Editing a nanobody against a helix-turn-helix regulator

The target is a helix-turn-helix transcriptional regulator from Pseudomonadota, possibly a single domain of it: MDTAECTGDKPCPLRELLSRLGDKWSLLTIMALAKAGENPCRFSELMRNINGISQRMLTTTLRHLERDGVISRRVYAEVPPRVEYALTERGRSLLIPVKSLVTWVEGNWPEIEKARNAFDASQ

The starting binder is a nanobody, numbered sequentially along its chain: EVQLVESGGGLVQTGGSLRLSCTASGSIDDFVAMGWYRQVPGTQYELVAGIFIDGDTKYEDSVKGRFTISRDNAKNTLYLQMNSLKPEDTGMYYCAGERVYTGASSWGQGTQVTVSS

All structures and binding effects here are computer predictions rather than measurements.

Problem: How does the starting design respond to V32E in CDR1 with A96T and V100Y in CDR3?

Solution: Predicted affinity decreases sharply, and no reliable pose emerges. Both valines originally touch the target's F43, while A96 meets its P81. Charge and bulk may suit these nonpolar spots poorly.

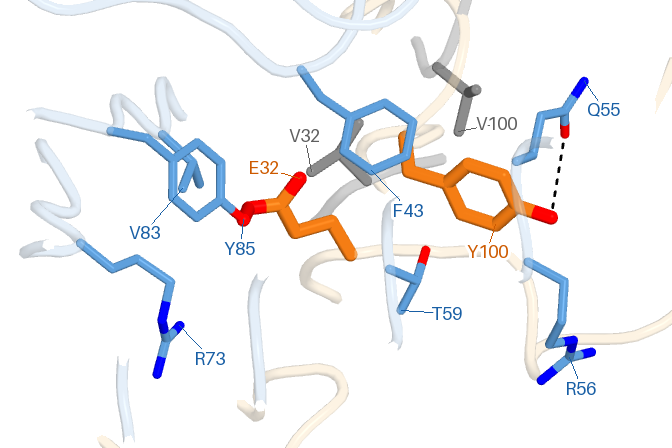
V100Y and V32E near target F43 and Q55, with old side chains gray, new ones orange and target residues blue. Only one of the repeated predictions is pictured each time, with dashes for its possible hydrogen bonds; the discussion ignores those that don't recur across predictions.

Problem: What do A96E and V100I, both in CDR3, do to the starting design?

Solution: The pair is predicted to be very damaging. The new pose is uncertain, but glutamate may sit badly against the target's P81, or isoleucine may crowd its F43 and Q55.

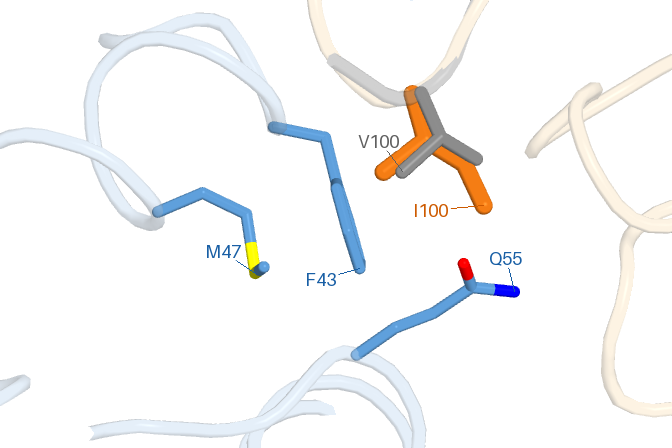
V100I laid onto the earlier pose, with target F43, M47 and Q55.

Problem: What follows from D54P in CDR2 and S105N in CDR3?

Solution: Predicted binding is weaker, with no dependable pose. Proline cannot make the salt bridges that D54 forms with target R63 and R73, though the change at S105, beside target P80, could also matter.

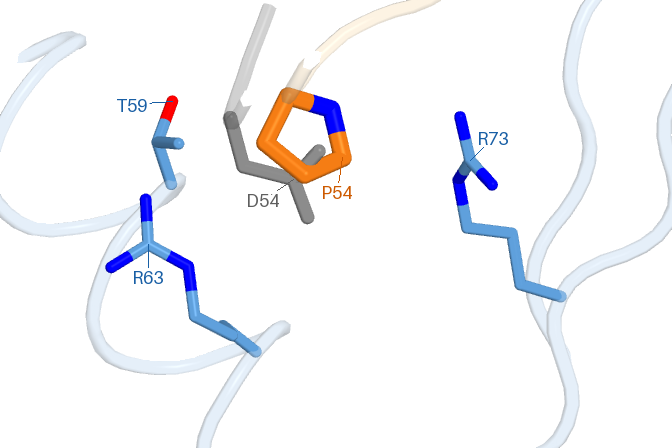
D54P with target T59, R63 and R73.

Problem: How do F52M in CDR2 and G103D in CDR3 fare?

Solution: Predicted affinity decreases, and the placement is unresolved. F52 lies against target R73, V75 and V83, a strand surface that flexible methionine may cover less well. Aspartate might also disturb the backbone hydrogen bond from G103 to target R42.

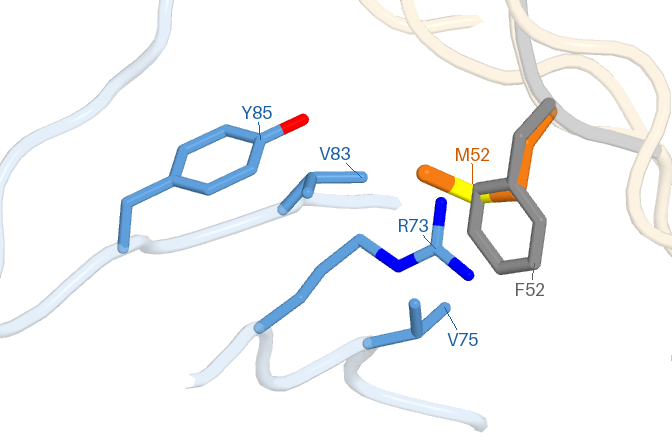
F52M with target R73, V75, V83 and Y85.

Problem: What is the effect of V100E and T102I in CDR3?

Solution: Predicted binding is much weaker, and the starting design remains the running best. No pose is trustworthy. T102 only grazes target S44 and R48, so a charge replacing valine beside target F43 is a plausible cause.

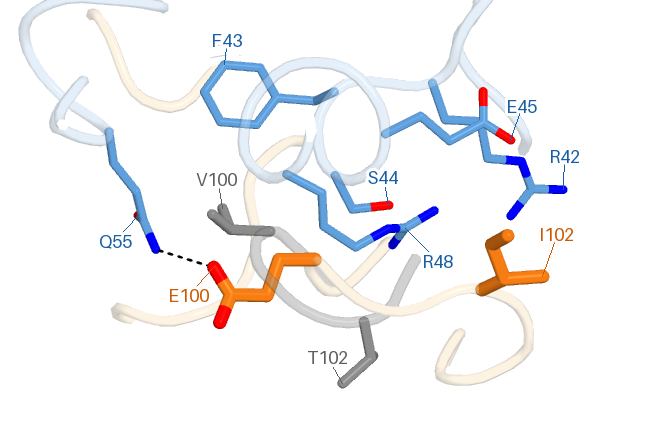
V100E and T102I with target F43, S44, R48 and Q55.

Problem: What happens with A33F in CDR1, I53L in CDR2 and V100A in CDR3?

Solution: Predicted affinity increases greatly, and all three edits enter the running best. Where A33 hardly reaches target V83, F33 covers V75 and V83. L53 keeps isoleucine's contacts with target Q55 and T59. A100 gives up target Q55, keeps F43 and gains a backbone-to-backbone hydrogen bond with S44. The binder's K58 also meets target V75. The ring may fill a hydrophobic gap while alanine lets CDR3 settle closer, but no edit is isolated.

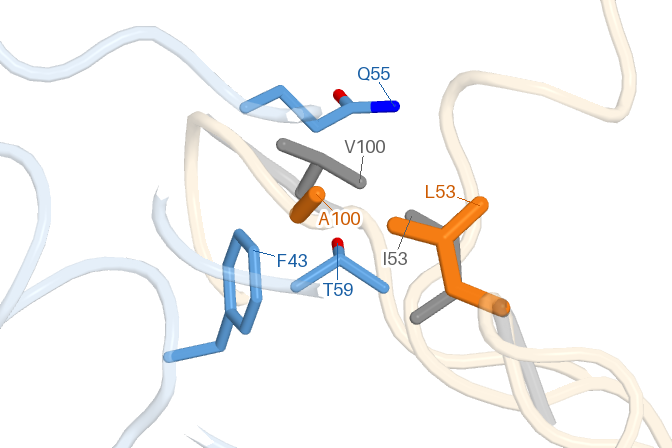
V100A and I53L with target F43, Q55 and T59.

Problem: How does this running best take D29L in CDR1 and G55D in CDR2?

Solution: The edits are predicted to be tolerated, with little change, and are not kept. Residue 29 bonds to target Q55 through its backbone, which leucine does too, and the binder's position 55 has no lasting contact either way. Binder Y37 and S105 lose touch with target A77 and P80, respectively, at no evident net cost.

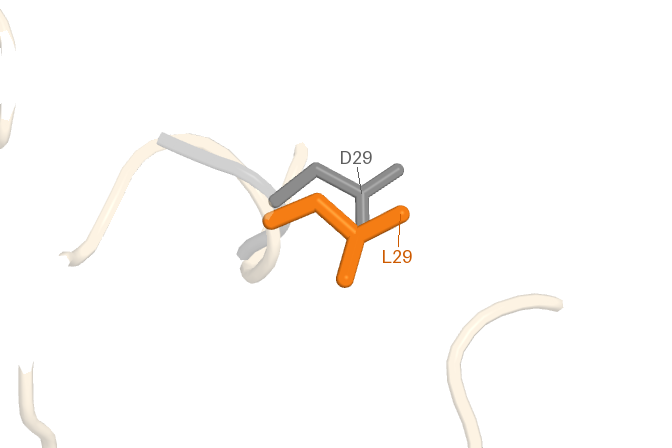
D29L, with no target residue near enough to draw.

Problem: What comes of F52W and D56G in CDR2 with S105A in CDR3?

Solution: A large decrease in affinity is predicted. W52 gains a hydrogen bond to target Y85 but leaves V83, and G56 gives up the salt bridge to target R73. A105 still touches target P80, while A100 loses its bond to target S44. The new bond apparently cannot offset these losses.

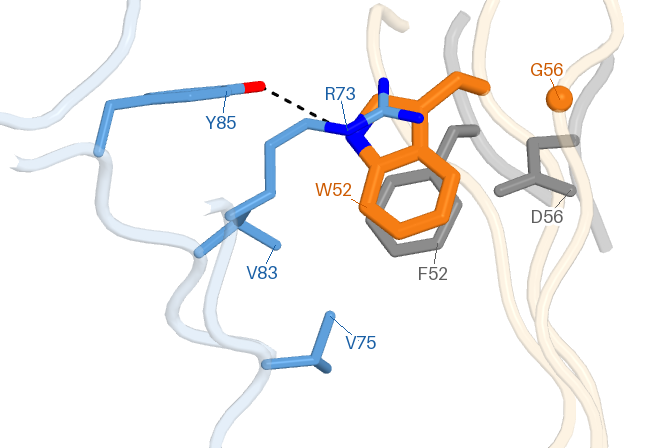
F52W and D56G with target R73, V75, V83 and Y85.

Problem: How do F33I in CDR1 and G97L and T102Y in CDR3 compare with the running best?

Solution: Predicted binding is far weaker, and the pose is unclear. Isoleucine may cover target V75 and V83 less fully than the ring. The other edits add bulk where the binder only skims target P81 and S44, possibly without room for it.

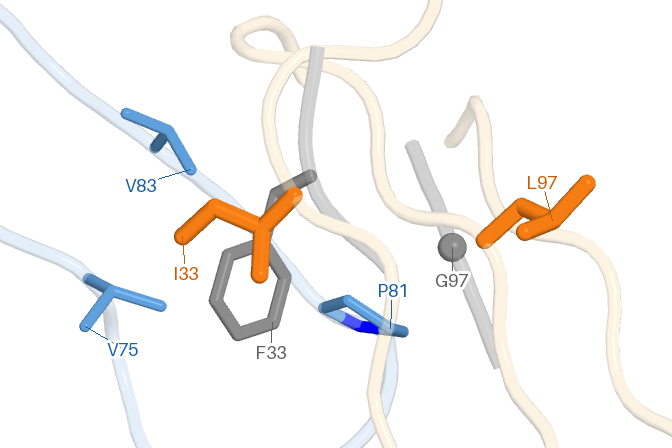
F33I and G97L laid onto the earlier pose, with target V75, P81 and V83.

Problem: What do R99L and A104D in CDR3 change?

Solution: Predicted affinity is essentially unchanged, so the running best stands. Neither position holds a persistent target contact before or after, which probably explains why altering their charges matters so little.

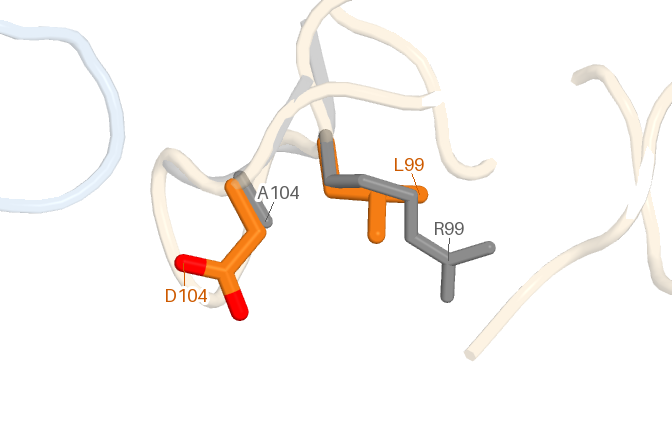
R99L and A104D, with no target residue within drawing range.

Problem: What results from D30Q in CDR1, D56Q in CDR2 and S105V in CDR3?

Solution: This step is predicted to be highly damaging and yields no credible pose. Neutral glutamine cannot replace the salt bridge from D56 to target R73. That loss is confounded with the edits at D30, which brushes target Q55, and S105, which rests on target P80.

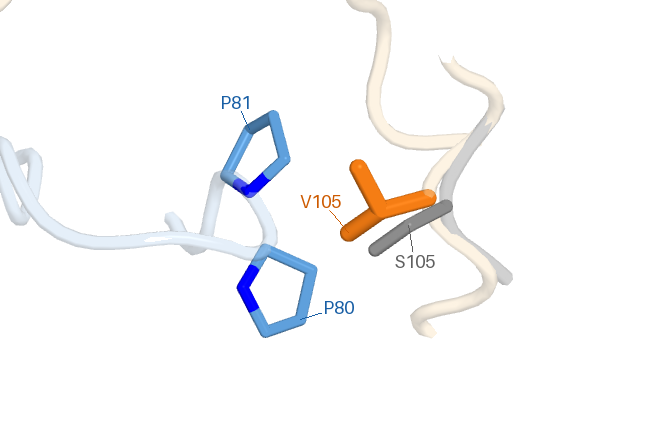
S105V laid onto the earlier pose, with target P80 and P81.

Problem: How does the design respond to D54Q in CDR2 and G97M in CDR3?

Solution: Predicted affinity decreases steeply, leaving the pose in doubt. D54Q removes a charge paired with target R73, and G97M puts a long side chain near target P81. Either could be responsible.

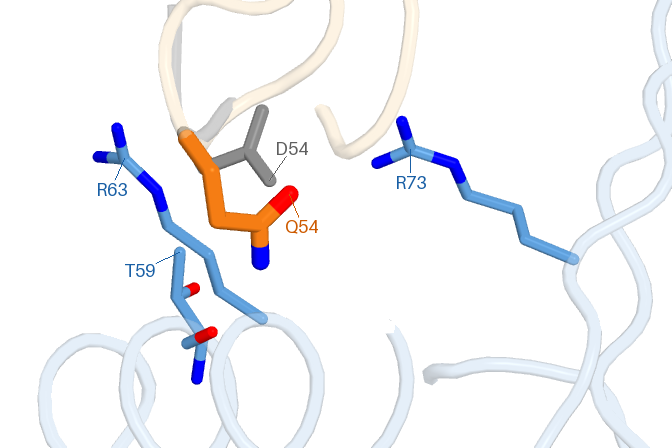
D54Q laid onto the earlier pose, with target T59, R63 and R73.

Problem: What about D54E in CDR2 with E98L in CDR3?

Solution: Predicted binding is much weaker, and the binder adopts a different pose. E54 keeps the charge but scarcely reaches target R73. L98 meets target P81, R82 and V83, giving up the salt bridge to R42 and the hydrogen bond to the V83 backbone. Those polar links may help fix the binder's orientation.

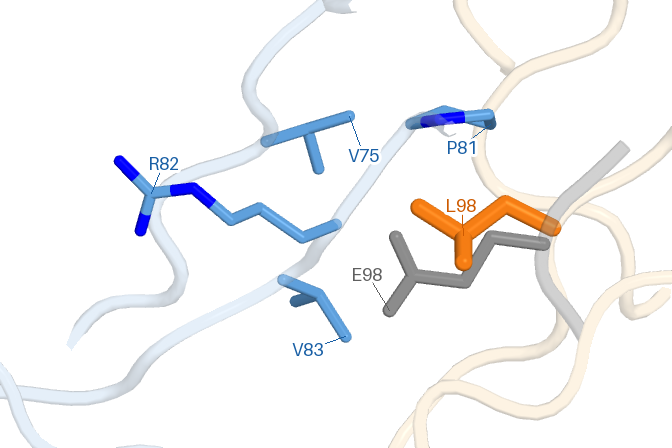
E98L with target V75, P81, R82 and V83, the old binder laid onto the new pose.

Problem: What is the outcome of F33Y in CDR1 and G103R in CDR3?

Solution: Together they are predicted to be severely damaging. Y33 keeps target V75 and V83 and adds P81. R103 forms a salt bridge with target E45, but the backbone bonds from binder positions 103 and 100 to target R42 and S44 disappear. Those bonds may be worth more than the new charge pair.

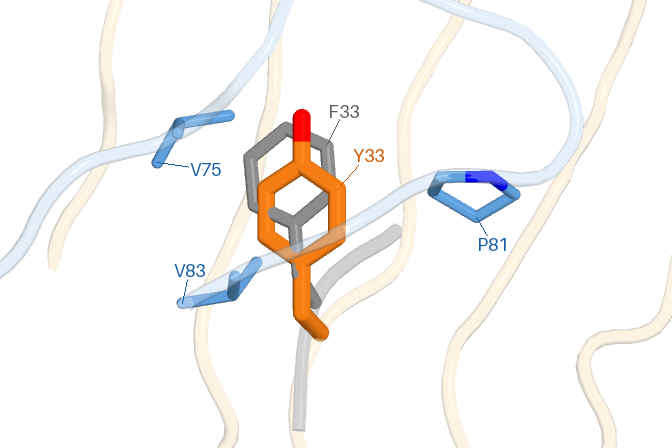
F33Y with target V75, P81 and V83.

Problem: How do Y101R and S105G in CDR3 fare?

Solution: They are predicted to be advantageous, and both join the running best. Tyrosine's contacts with target M47 and Q55 give way to arginine's faint ones with S44 and Q55, and G105 only grazes target P80. Elsewhere, binder L53 reaches target F43, A96 leaves target P81, and D54 nears the like-charged target E66. These contacts do not clearly explain the gain.

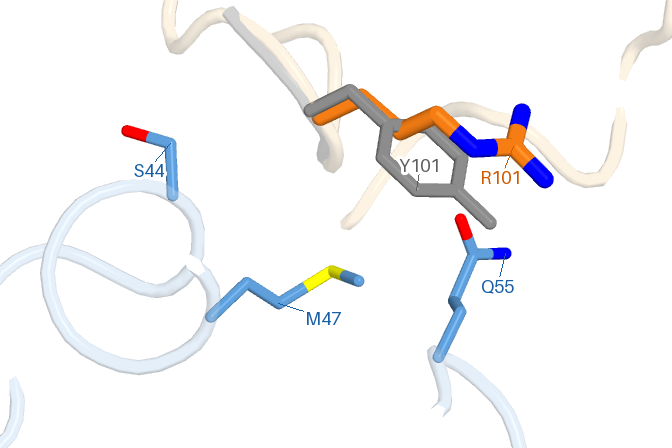
Y101R with target S44, M47 and Q55.

Problem: What do D56N in CDR2 and G97W in CDR3 do to this running best?

Solution: Predicted affinity decreases greatly. Uncharged N56 loses the salt bridge to target R73, while W97, like glycine, only skims target P80 and P81. Binder E98 and A100 gain contacts with target P81 and Q55, respectively, but the L53 contact with target F43 and the A100 bond to target S44 vanish. Tryptophan may be displacing the loop.

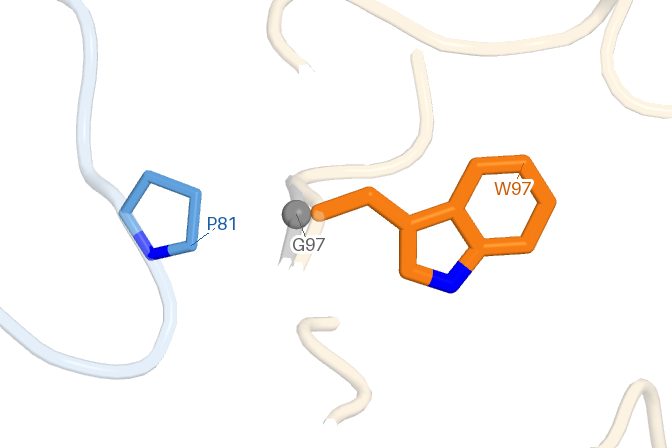
G97W with target P81.

Problem: What follows from F33Y in CDR1, D56W in CDR2 and A100F in CDR3?

Solution: Far weaker binding is predicted, without a convincing pose. The edits add a hydroxyl near target V75, P81 and V83, remove a charge paired with target R73, and enlarge the residue beside target F43 and S44. Any of these could hurt.

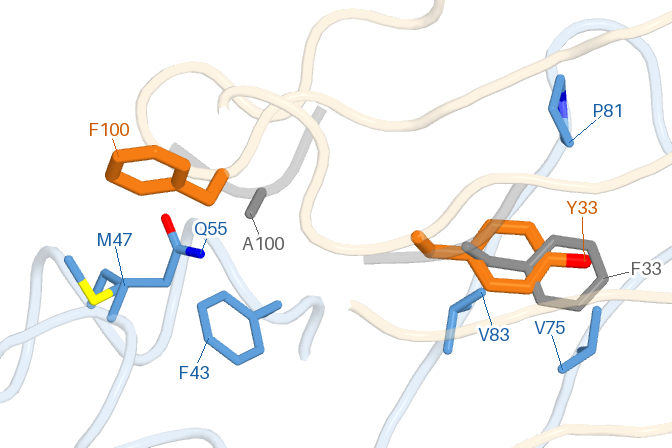
A100F and F33Y with target F43, Q55, V75, P81 and V83.

Problem: How does the binder take F52Y in CDR2 with G97D and R101K in CDR3?

Solution: Predicted affinity decreases heavily, and the placement is unreliable. R101K conserves charge at a marginal contact with target S44 and Q55. Likelier causes are the hydroxyl added near target R73, V75 and V83, or a side chain replacing glycine beside target P80 and P81.

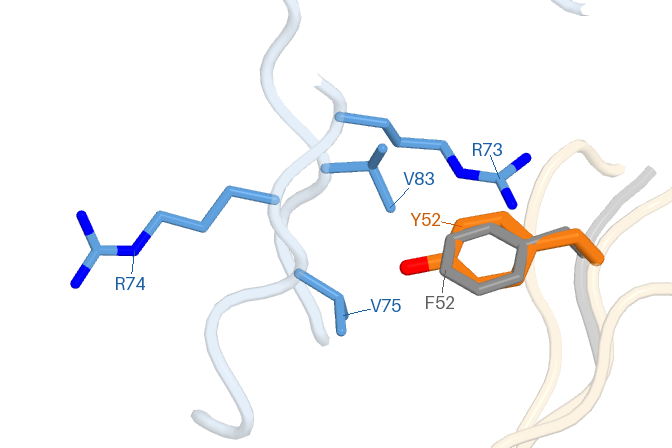
F52Y laid onto the earlier pose, with target R73, R74, V75 and V83.

Problem: What happens with D54E in CDR2 and G103H in CDR3?

Solution: Predicted binding is considerably weaker. E54 keeps the salt bridge to target R73 while shifting from R63 to T59, and binder D56 gains a bridge to target R63. H103 touches target R42 and hydrogen bonds to S44 and E45, but loses the backbone bond to R42. That loss may matter, though the contacts alone do not explain so large a drop.

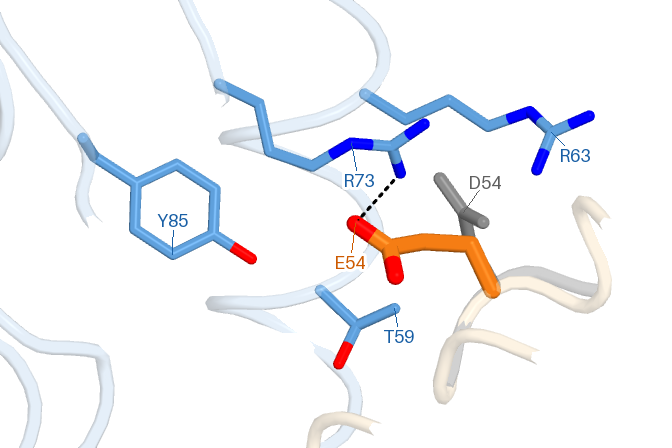
D54E with target T59, R63, R73 and Y85.

The overall best design carries A33F, I53L, V100A, Y101R and S105G. It is predicted to bind far more strongly than the start, with a confidently modelled interface.

Its sequence is: EVQLVESGGGLVQTGGSLRLSCTASGSIDDFVFMGWYRQVPGTQYELVAGIFLDGDTKYEDSVKGRFTISRDNAKNTLYLQMNSLKPEDTGMYYCAGERARTGAGSWGQGTQVTVSS

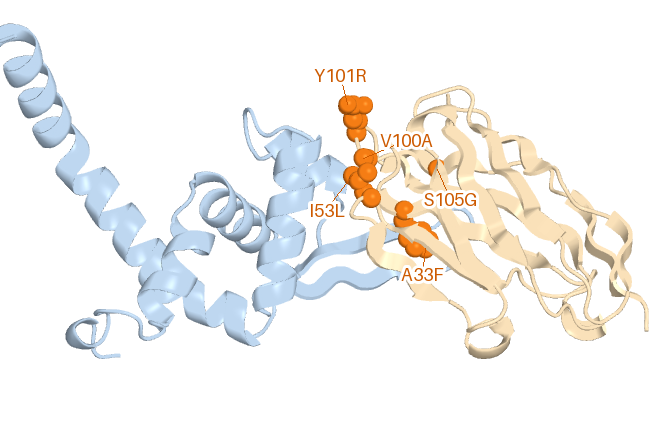
The whole final complex, with the target pale blue, the binder pale orange and side chains that differ from the start as orange spheres.

Because every step combines edits, the preferences at single positions are inferences. The predictions favor nonpolar cover for the target's V75 and V83, with phenylalanine at binder positions 33 and 52, and for its F43, with binder V32, L53 and a small A100. Framework residues Y37, Y45, L47 and W107 meet the target loop from A77 to P81, though no step tests them.

They also favor aspartates at binder positions 54 and 56 facing target R73, and E98 facing target R42. Even glutamate at 54 appears only in designs with weaker predicted binding. Glycine is preferred at binder positions 97 and 103, and the backbone bonds from G103 and A100 to target R42 and S44 seem worth protecting. R101 and G105 are favored as a pair, while binder positions 29, 55, 99 and 104 tolerate the changes tried. The predictions argue against neutralizing the interface acids, replacing either phenylalanine, or adding bulk at binder positions 97, 100 and 103.